The target is UV radiation resistance associated protein.

Target sequence: MGGRQRNISICGLELDSSVIKKNKDVLMENDNGNNVERLAAALGYVAHIVQLLATYFDIPLRYPVKSNNSRSYVEESTSKNSKFPLYIDHRTYVERERTRFAYAVFLLNKDIEQILNAHGLDAYGVAPHQILNNLHKFLSFSN

Starting minibinder sequence: SDEEEEKEEKIEELKDLLKDMILLFDIVIKARKNGKKSKDKKLARDFTAFLKFLKKSFKKIAKEIKKEIEKYDLEDEELISLLKEFEKMLKN

Folding the sequences together gives this model.
């Protein structure tokens, strides 16, 4: 377990760890649009990898993922037609968009935990900043 | 008038915002209940932690809505009722 910040490469794309926010009360701060779009693209790749892993290992994800590049979604099965975006659009009510985004990231992290648990592993945690570390843990295990 | 039309549009926007946030709160509450019913202690704990974050977000949203109501001098019974319901959720 590295205690150091480092860039993580997934499917040939380098993910700068500064794109994945540190633990704060709010998942996203009021940043310019460049950081938001970079995060959305990174989460799109994470969502795609999670979907592939779930299919390969025959794991029915508790929260289905709809990978669509930088405009991906996570679904909440307890409410019909509830999709939560893995991105933030510029909107009049930014806090609404941030809240929905935070929930999508939370659910995606629970899906990664599900994949880990299916292989006898535990996630480091479910805080938003831990999503890449959790995925990396699984990918390192499965190597 | 244009002023009255603008007020009506703002009222409907705020109602939609409140309905969306109330729905999200209900979804997260039900997910926590499902964790408790299935005796999945970690699931229930994780959703409880998310609820704490959600309540912080709701407080910010409530403040923004109150500012909009004051700014546009909005008077709508349903809007006020939804805001009261929303604020009640923060206390529980």
């Amino acid at each position: 377990m590295g205690g150091r910040q480092r860039n993580i490469s997934i499917c040939g794309l380098e993910l700068d760890s500064s794109v994945i926010k540190k633990n704060k009360d709010v998942l996203m701060e009021n940043d310019n649009g460049n950081n938001v779009e970079r995060l959305a693209a990174a989460l799109g790749y994470v969502a795609h990898i999670v979907q592939l892993l779930a299919t390969y290992f025959d794991i029915p994800l508790r929260y289905p993922v709809k990978s669509n590049n930088s405009r991906s979604y996570v679904e909440e099965s307890t409410s019909k037609n509830s999709k939560f975006p893995l991105y933030i659009d510029h909107r009049t009510y930014v806090e609404r968009e941030r809240t929905r985004f935070a929930y999508a990231v939370f659910l995606l992290n629970k899906d990664i935990e599900q994949i880990l648990n299916a292989h006898g592993l535990d996630a480091y945690g479910v805080a938003p900043h831990q999503i890449l570390n959790n995925l990396h843990k699984f990918l390192s295990f499965s190597n | 008038s244009d002023e009255e039309e603008e007020k009506e549009e703002k009222i409907e926007e705020l109602k939609d915002l409140l309905k969306d946030m109330i729905l999200l709160f209900d979804i997260v509450i039900k997910a926590r209940k499902n964790g408790k019913k299935s005796k999945d202690k970690k699931l229930a704990r994780d959703f409880t932690a998310f609820l704490k974050f959600l309540k912080k977000s709701f407080k910010k949203i409530a403040k923004e809505i109150k500012k909009e109501i004051e700014k546009y001098d909005l008077e709508d019974e349903e809007l006020i009722s939804l805001l009261k319901e929303f604020e009640k959720m923060l206390k529980n």

All structures and outcomes described here are computed, and none comes from a binding experiment.

## Mutant 1: V28L

V28L has a negative predicted effect, so the starting sequence remains the working design. V28, in the binder's first helix, rests against target Y103, whereas the leucine mutant cannot be placed reliably on the target. Both side chains are hydrophobic, which suggests that valine's compact shape matters beside this ring.

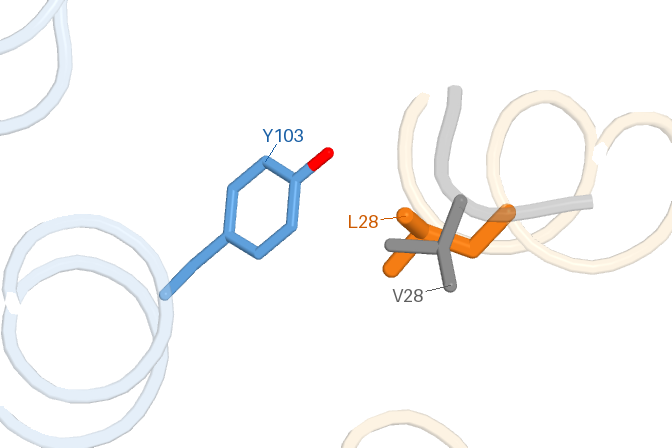
V28L overlaid on the earlier pose near target Y103, with the old side chain gray, the new one orange and the target residue blue. Each close-up shows one of several predicted models, with close polar atoms joined by dashes; only those that persist from model to model count as bonds in the text.

## Mutant 2: E64K

E64K gives a better predicted binder and becomes the working design. E64, in the binder's second helix, only grazes target E95, but lysine forms a salt bridge with it. Replacing a like charge with an opposite one probably outweighs the accompanying loss of packing between binder I27 and target E76.

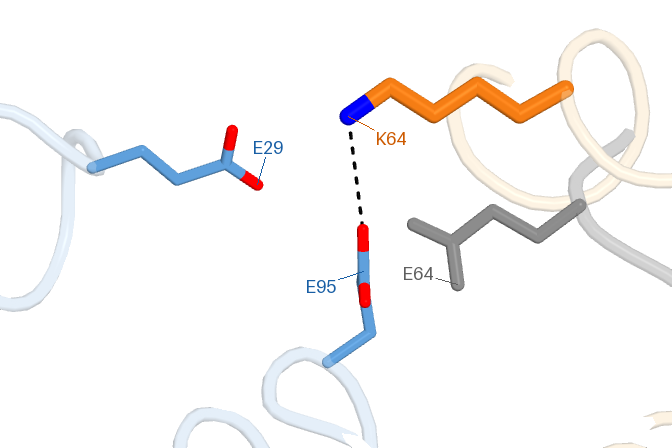
E64K with target E29 and E95.

## Mutant 3: S57P

The predicted effect of S57P is negative, and the mutation is dropped. Binder S57 has no persistent target contact in the working design, yet the mutant lacks a dependable binding mode. Proline cannot donate a backbone hydrogen bond and may distort the second helix.

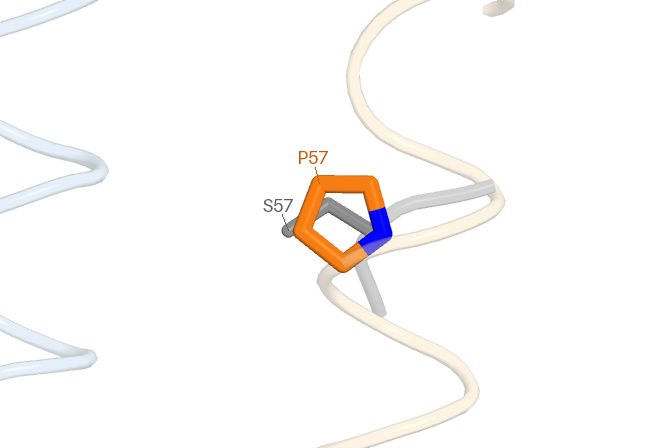
S57P, with no target residue near enough to be drawn.

## Mutant 4: F47I/A49S

F47I/A49S has a positive predicted effect, and both mutations are carried forward. In the binder's second helix, F47 lies against target Y103, F106 and L107, while the smaller isoleucine retains only F106. Neither alanine nor serine at binder position 49 engages the target consistently. The contacts do not explain the gain, and neither mutation can be credited alone.

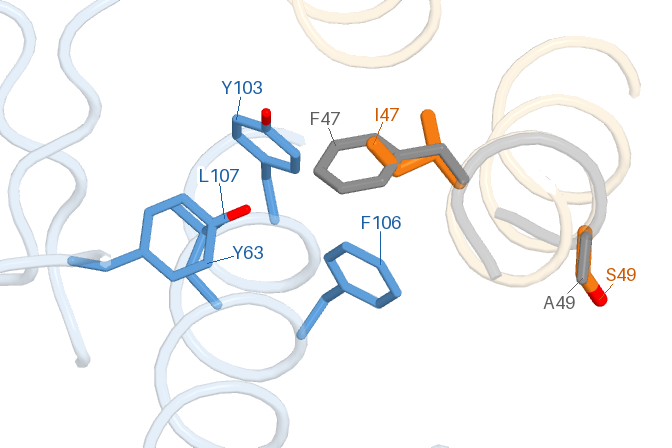
F47I/A49S with target Y63, Y103, F106 and L107.

## Mutant 5: E68A

The E68A mutant is a poorer predicted binder and is set aside. E68, in the binder's second helix, brushes Y93 in a target loop, and alanine has no lasting contact. So marginal an interaction does not readily account for the decline.

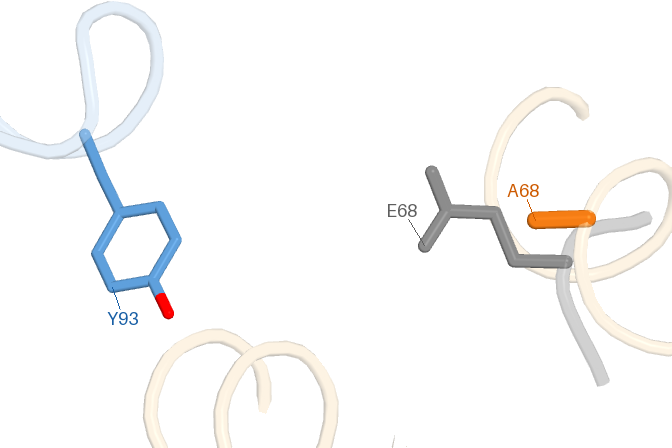
E68A with target Y93.

## Mutant 6: D20I/F50V

For D20I/F50V, the predicted effect is strongly negative, and neither mutation is kept. D20 in the binder's first helix forms a salt bridge with target R96, and F50 in the second sits against the helical target residues A102, Y103 and F106. No reliable complex emerges for the mutant. Isoleucine removes the charge and valine shrinks the hydrophobic surface, so either could be responsible.

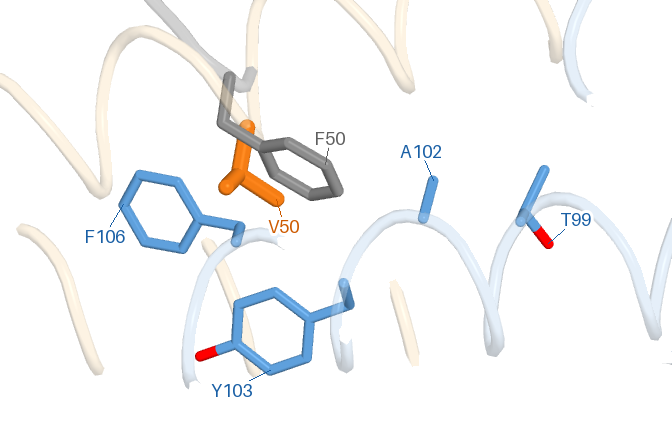
F50V overlaid on the earlier pose, with target T99, A102, Y103 and F106.

## Mutant 7: A31T/D46K

A31T/D46K yields a much poorer predicted binder and is discarded. A31, in the binder's first helix, only skims target E76, T78 and Y103. Binder D46, in the second, lies against target F106 and V126 and forms a salt bridge with target K110, although target E113 is also close. The mutant's placement is uncertain. Lysine might complement E113 but would be expected to repel K110, and the bulk of threonine may also contribute.

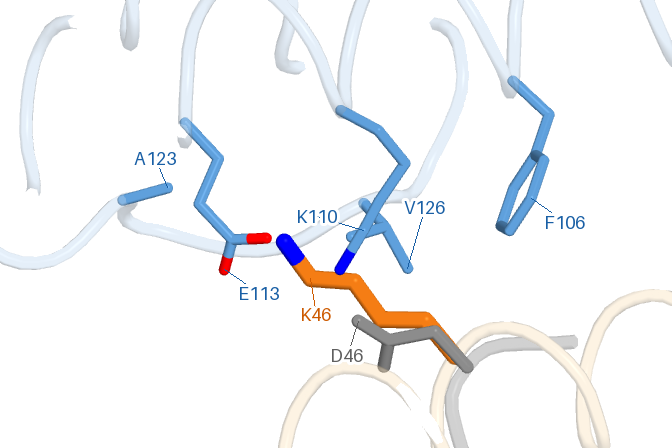
D46K overlaid on the earlier pose, with target F106, K110, E113, A123 and V126.

## Mutant 8: D46E

D46E has a strongly negative predicted effect, so aspartate stays. Glutamate preserves the charge that pairs with target K110, yet the binder no longer docks convincingly. Charge alone therefore seems insufficient. The longer side chain may fit poorly against target F106 and V126, or bring its carboxylate nearer target E113.

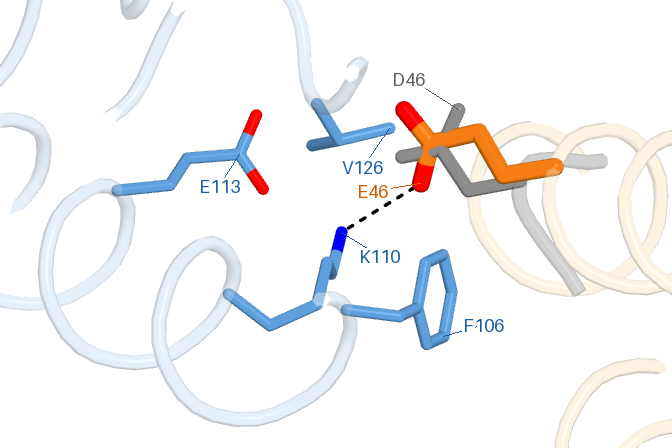
D46E with target F106, K110, E113 and V126.

## Mutant 9: K30R

The predicted effect of K30R is about neutral, and the working design is unchanged. K30, in the binder's first helix, touches T78 in a target loop. Arginine does not maintain this contact, and binder K42 also loses its packing against target E113. Neither packing interaction appears decisive.

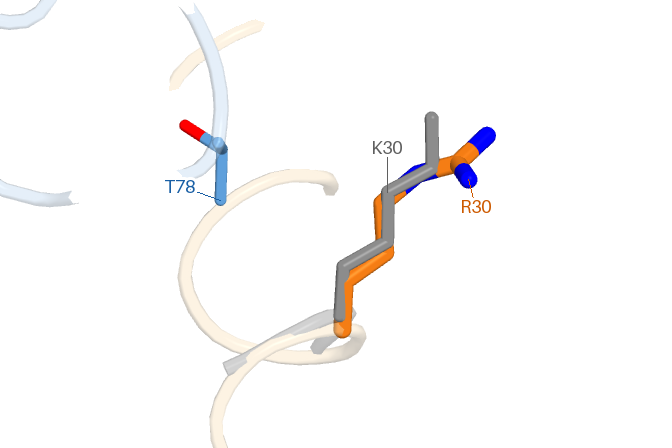
K30R with target T78.

## Mutant 10: V28Q/S57A

V28Q/S57A is a much poorer predicted binder and is not retained. Binder V28 leans on target Y103 and binder S57 makes glancing contact with target T99, whereas the mutant has no well-defined position. A longer, polar side chain beside Y103 is a plausible cause, but its effect cannot be separated from that of S57A.

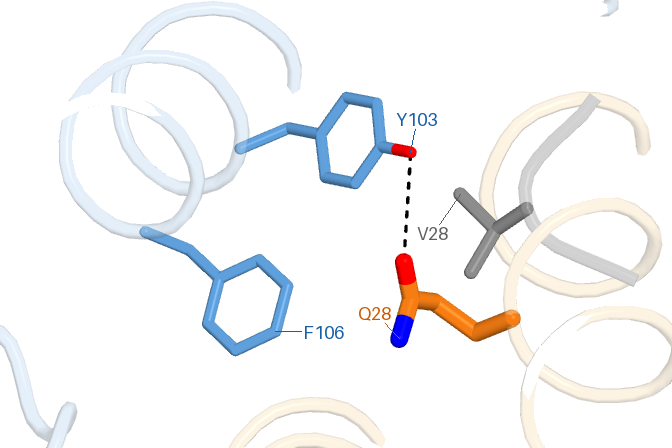
V28Q with target Y103 and F106.

## Mutant 11: I27N/D46I

With I27N/D46I, the predicted effect is negative, and the pair is rejected. I27, in the binder's first helix, meets F84 on a target strand, while asparagine finds no stable partner. The binder adopts a different pose, in which I46 touches target F138 and the former contacts with target F106, K110 and V126 are gone. Together, the mutations apparently remove interactions that specify the original arrangement.

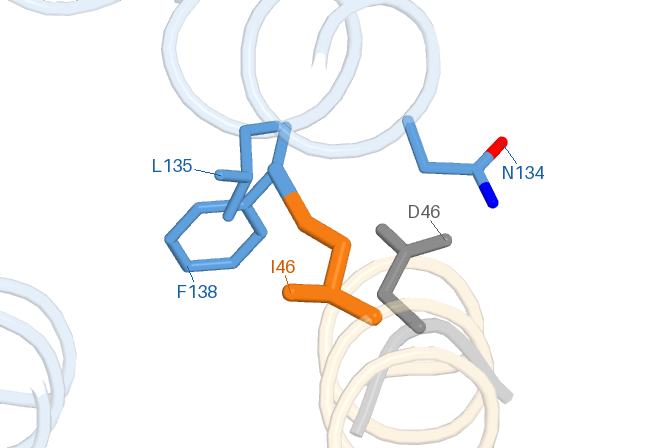
D46I with target N134, L135 and F138, the old binder overlaid on the new pose.

## Mutant 12: L17V/F50P

L17V/F50P produces a much poorer predicted binder, leaving the working design as it is. L17, in the binder's first helix, nestles against target Y93 and R96, and binder F50 covers target A102, Y103 and F106. The mutant cannot be positioned with confidence. Valine shortens the reach of position 17, while proline removes the aromatic ring and may bend the second helix.

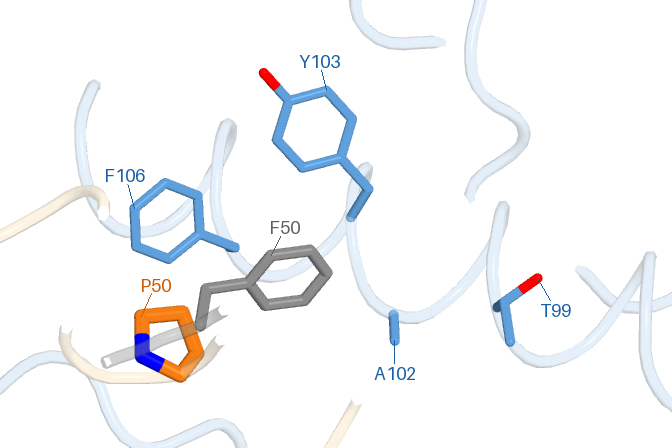
F50P overlaid on the earlier pose, with target T99, A102, Y103 and F106.

## Mutant 13: L17A/F50L

The predicted effect of L17A/F50L is strongly negative, and both mutations are dropped. Alanine and leucine suit helices, yet again no trustworthy complex results. This points to lost packing, between binder L17 and target Y93 and R96 or between binder F50 and target A102, Y103 and F106. The share of each position is unresolved.

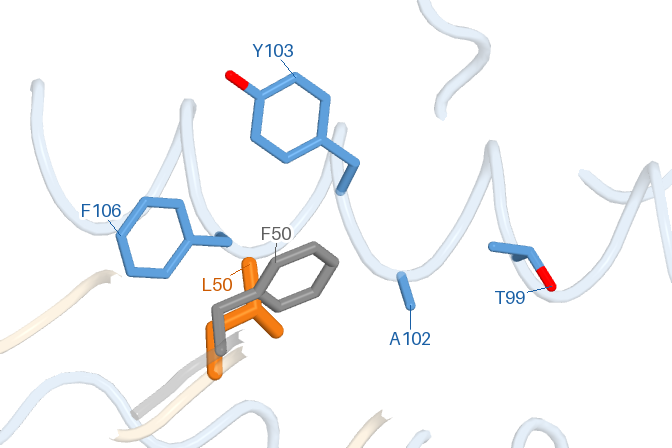
F50L with target T99, A102, Y103 and F106.

## Mutant 14: V28N

V28N makes a much poorer predicted binder and is not adopted. Binder V28 contacts target Y103, but with asparagine the binding mode becomes uncertain. Asparagine is close to valine in size, so polarity is the likelier problem. Taken with V28L and V28Q/S57A, this suggests a site that needs a side chain both compact and nonpolar.

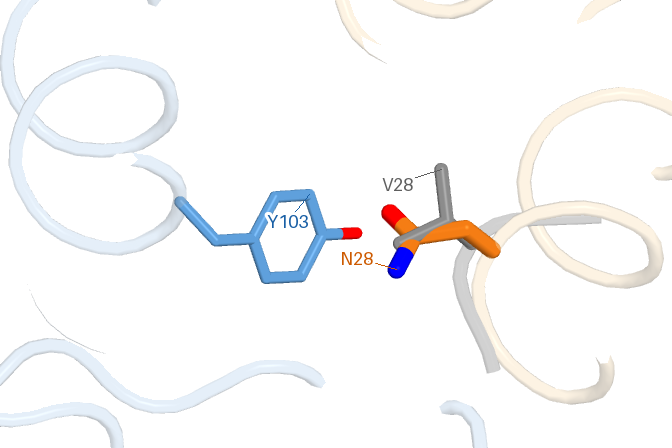
V28N overlaid on the earlier pose, with target Y103.

## Mutant 15: F58T

F58T is a comparable predicted binder, and the working design keeps phenylalanine. F58, in the binder's second helix, presses on target T99, which threonine scarcely reaches. A salt bridge between binder K64 and target E29 also disappears. The large ring thus seems dispensable here.

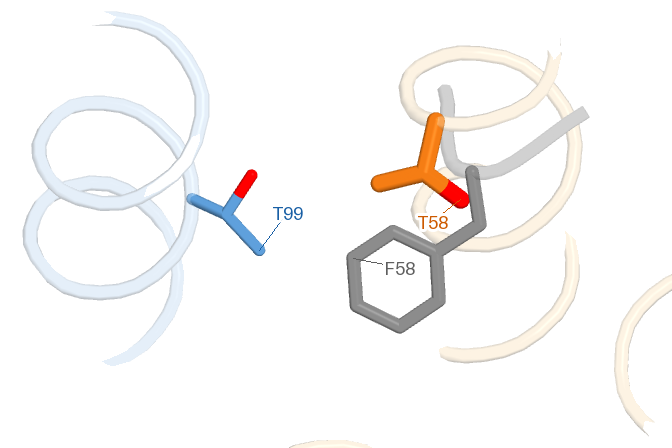
F58T with target T99.

## Mutant 16: K42M/I61F

K42M/I61F has a strongly negative predicted effect and is discarded. In the binder's second helix, K42 forms a salt bridge with target E113 despite the nearby positive charge of target K110, and I61 rests on target E95. The mutant finds no convincing placement. Methionine cannot form the salt bridge and phenylalanine may crowd E95, so either change or both could be at fault.

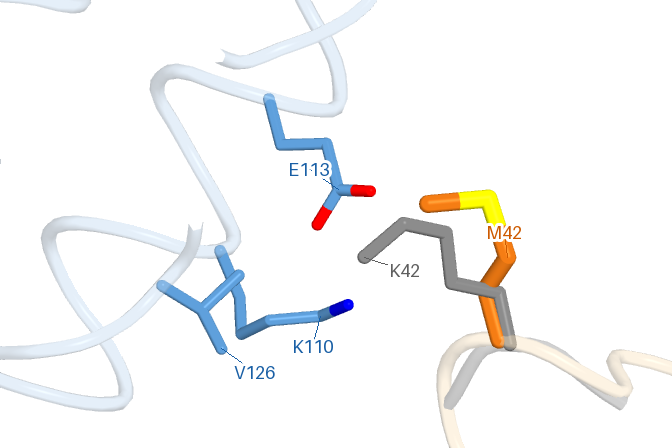
K42M with target K110, E113 and V126.

## Mutant 17: M21Q

M21Q gives a much better predicted binder and is adopted. M21, in the binder's first helix, has no sustained target contact in the working design, whereas glutamine lies against target T99 and hydrogen-bonds to it. The amide probably supplies a polar partner that suits threonine better than methionine does. The gain comes despite lost packing between binder L24 and target F84, and between binder F58 and target T99.

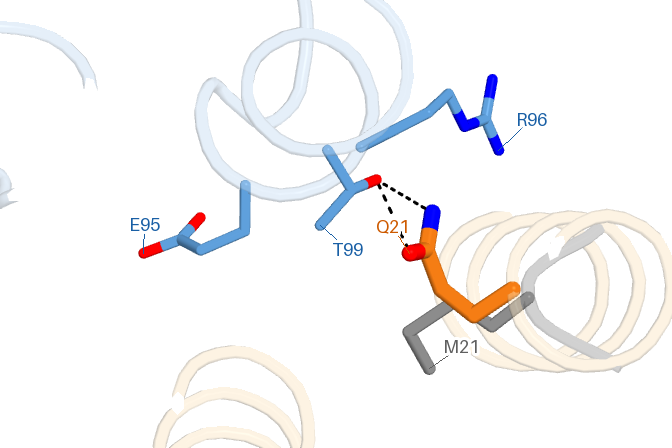
M21Q with target E95, R96 and T99.

## Final design

The best design carries M21Q/F47I/A49S/E64K. It is a much better predicted binder than the starting sequence, and its interface is modelled with confidence.

Final sequence: SDEEEEKEEKIEELKDLLKDQILLFDIVIKARKNGKKSKDKKLARDITSFLKFLKKSFKKIAKKIKKEIEKYDLEDEELISLLKEFEKMLKN

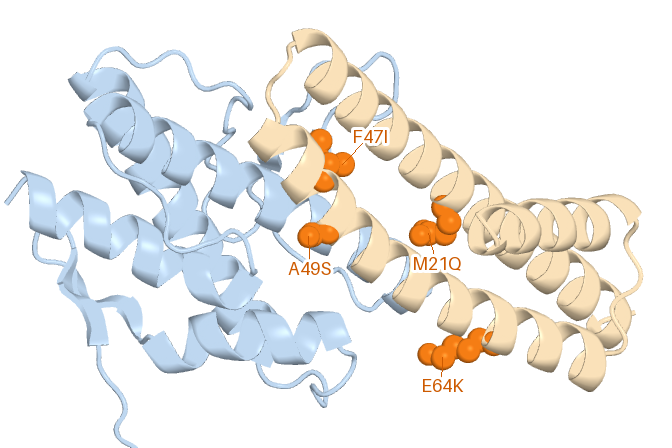
The final complex, with the target pale blue, the binder pale orange and side chains that differ from the start as orange spheres.

## What the target favors

The predictions favor a binder that covers the target's helical patch of A102, Y103 and F106 with nonpolar side chains. In this design they are a compact valine at 28, isoleucine at 47 and phenylalanine at 50, while leucine at 17 meets target Y93 and R96. The evidence for binder positions 17, 47 and 50 comes only from paired mutations.

Around this patch, the predictions favor matched polar groups on the binder: glutamine at 21 for target T99, lysine at 64 for target E95 and E29, and the short aspartate at 46 for target K110. The salt bridges from binder D20 to target R96 and from binder K42 to target E113 also appear worth preserving, although neither position is mutated alone.

Binder positions 30 and 58 tolerate the substitutions tried. The predictions argue against a larger or polar residue at 28, a longer acid at 46, alanine at 68 and proline within the second helix, as well as combinations that shrink residues 17 and 50 or remove the negative charge at 46.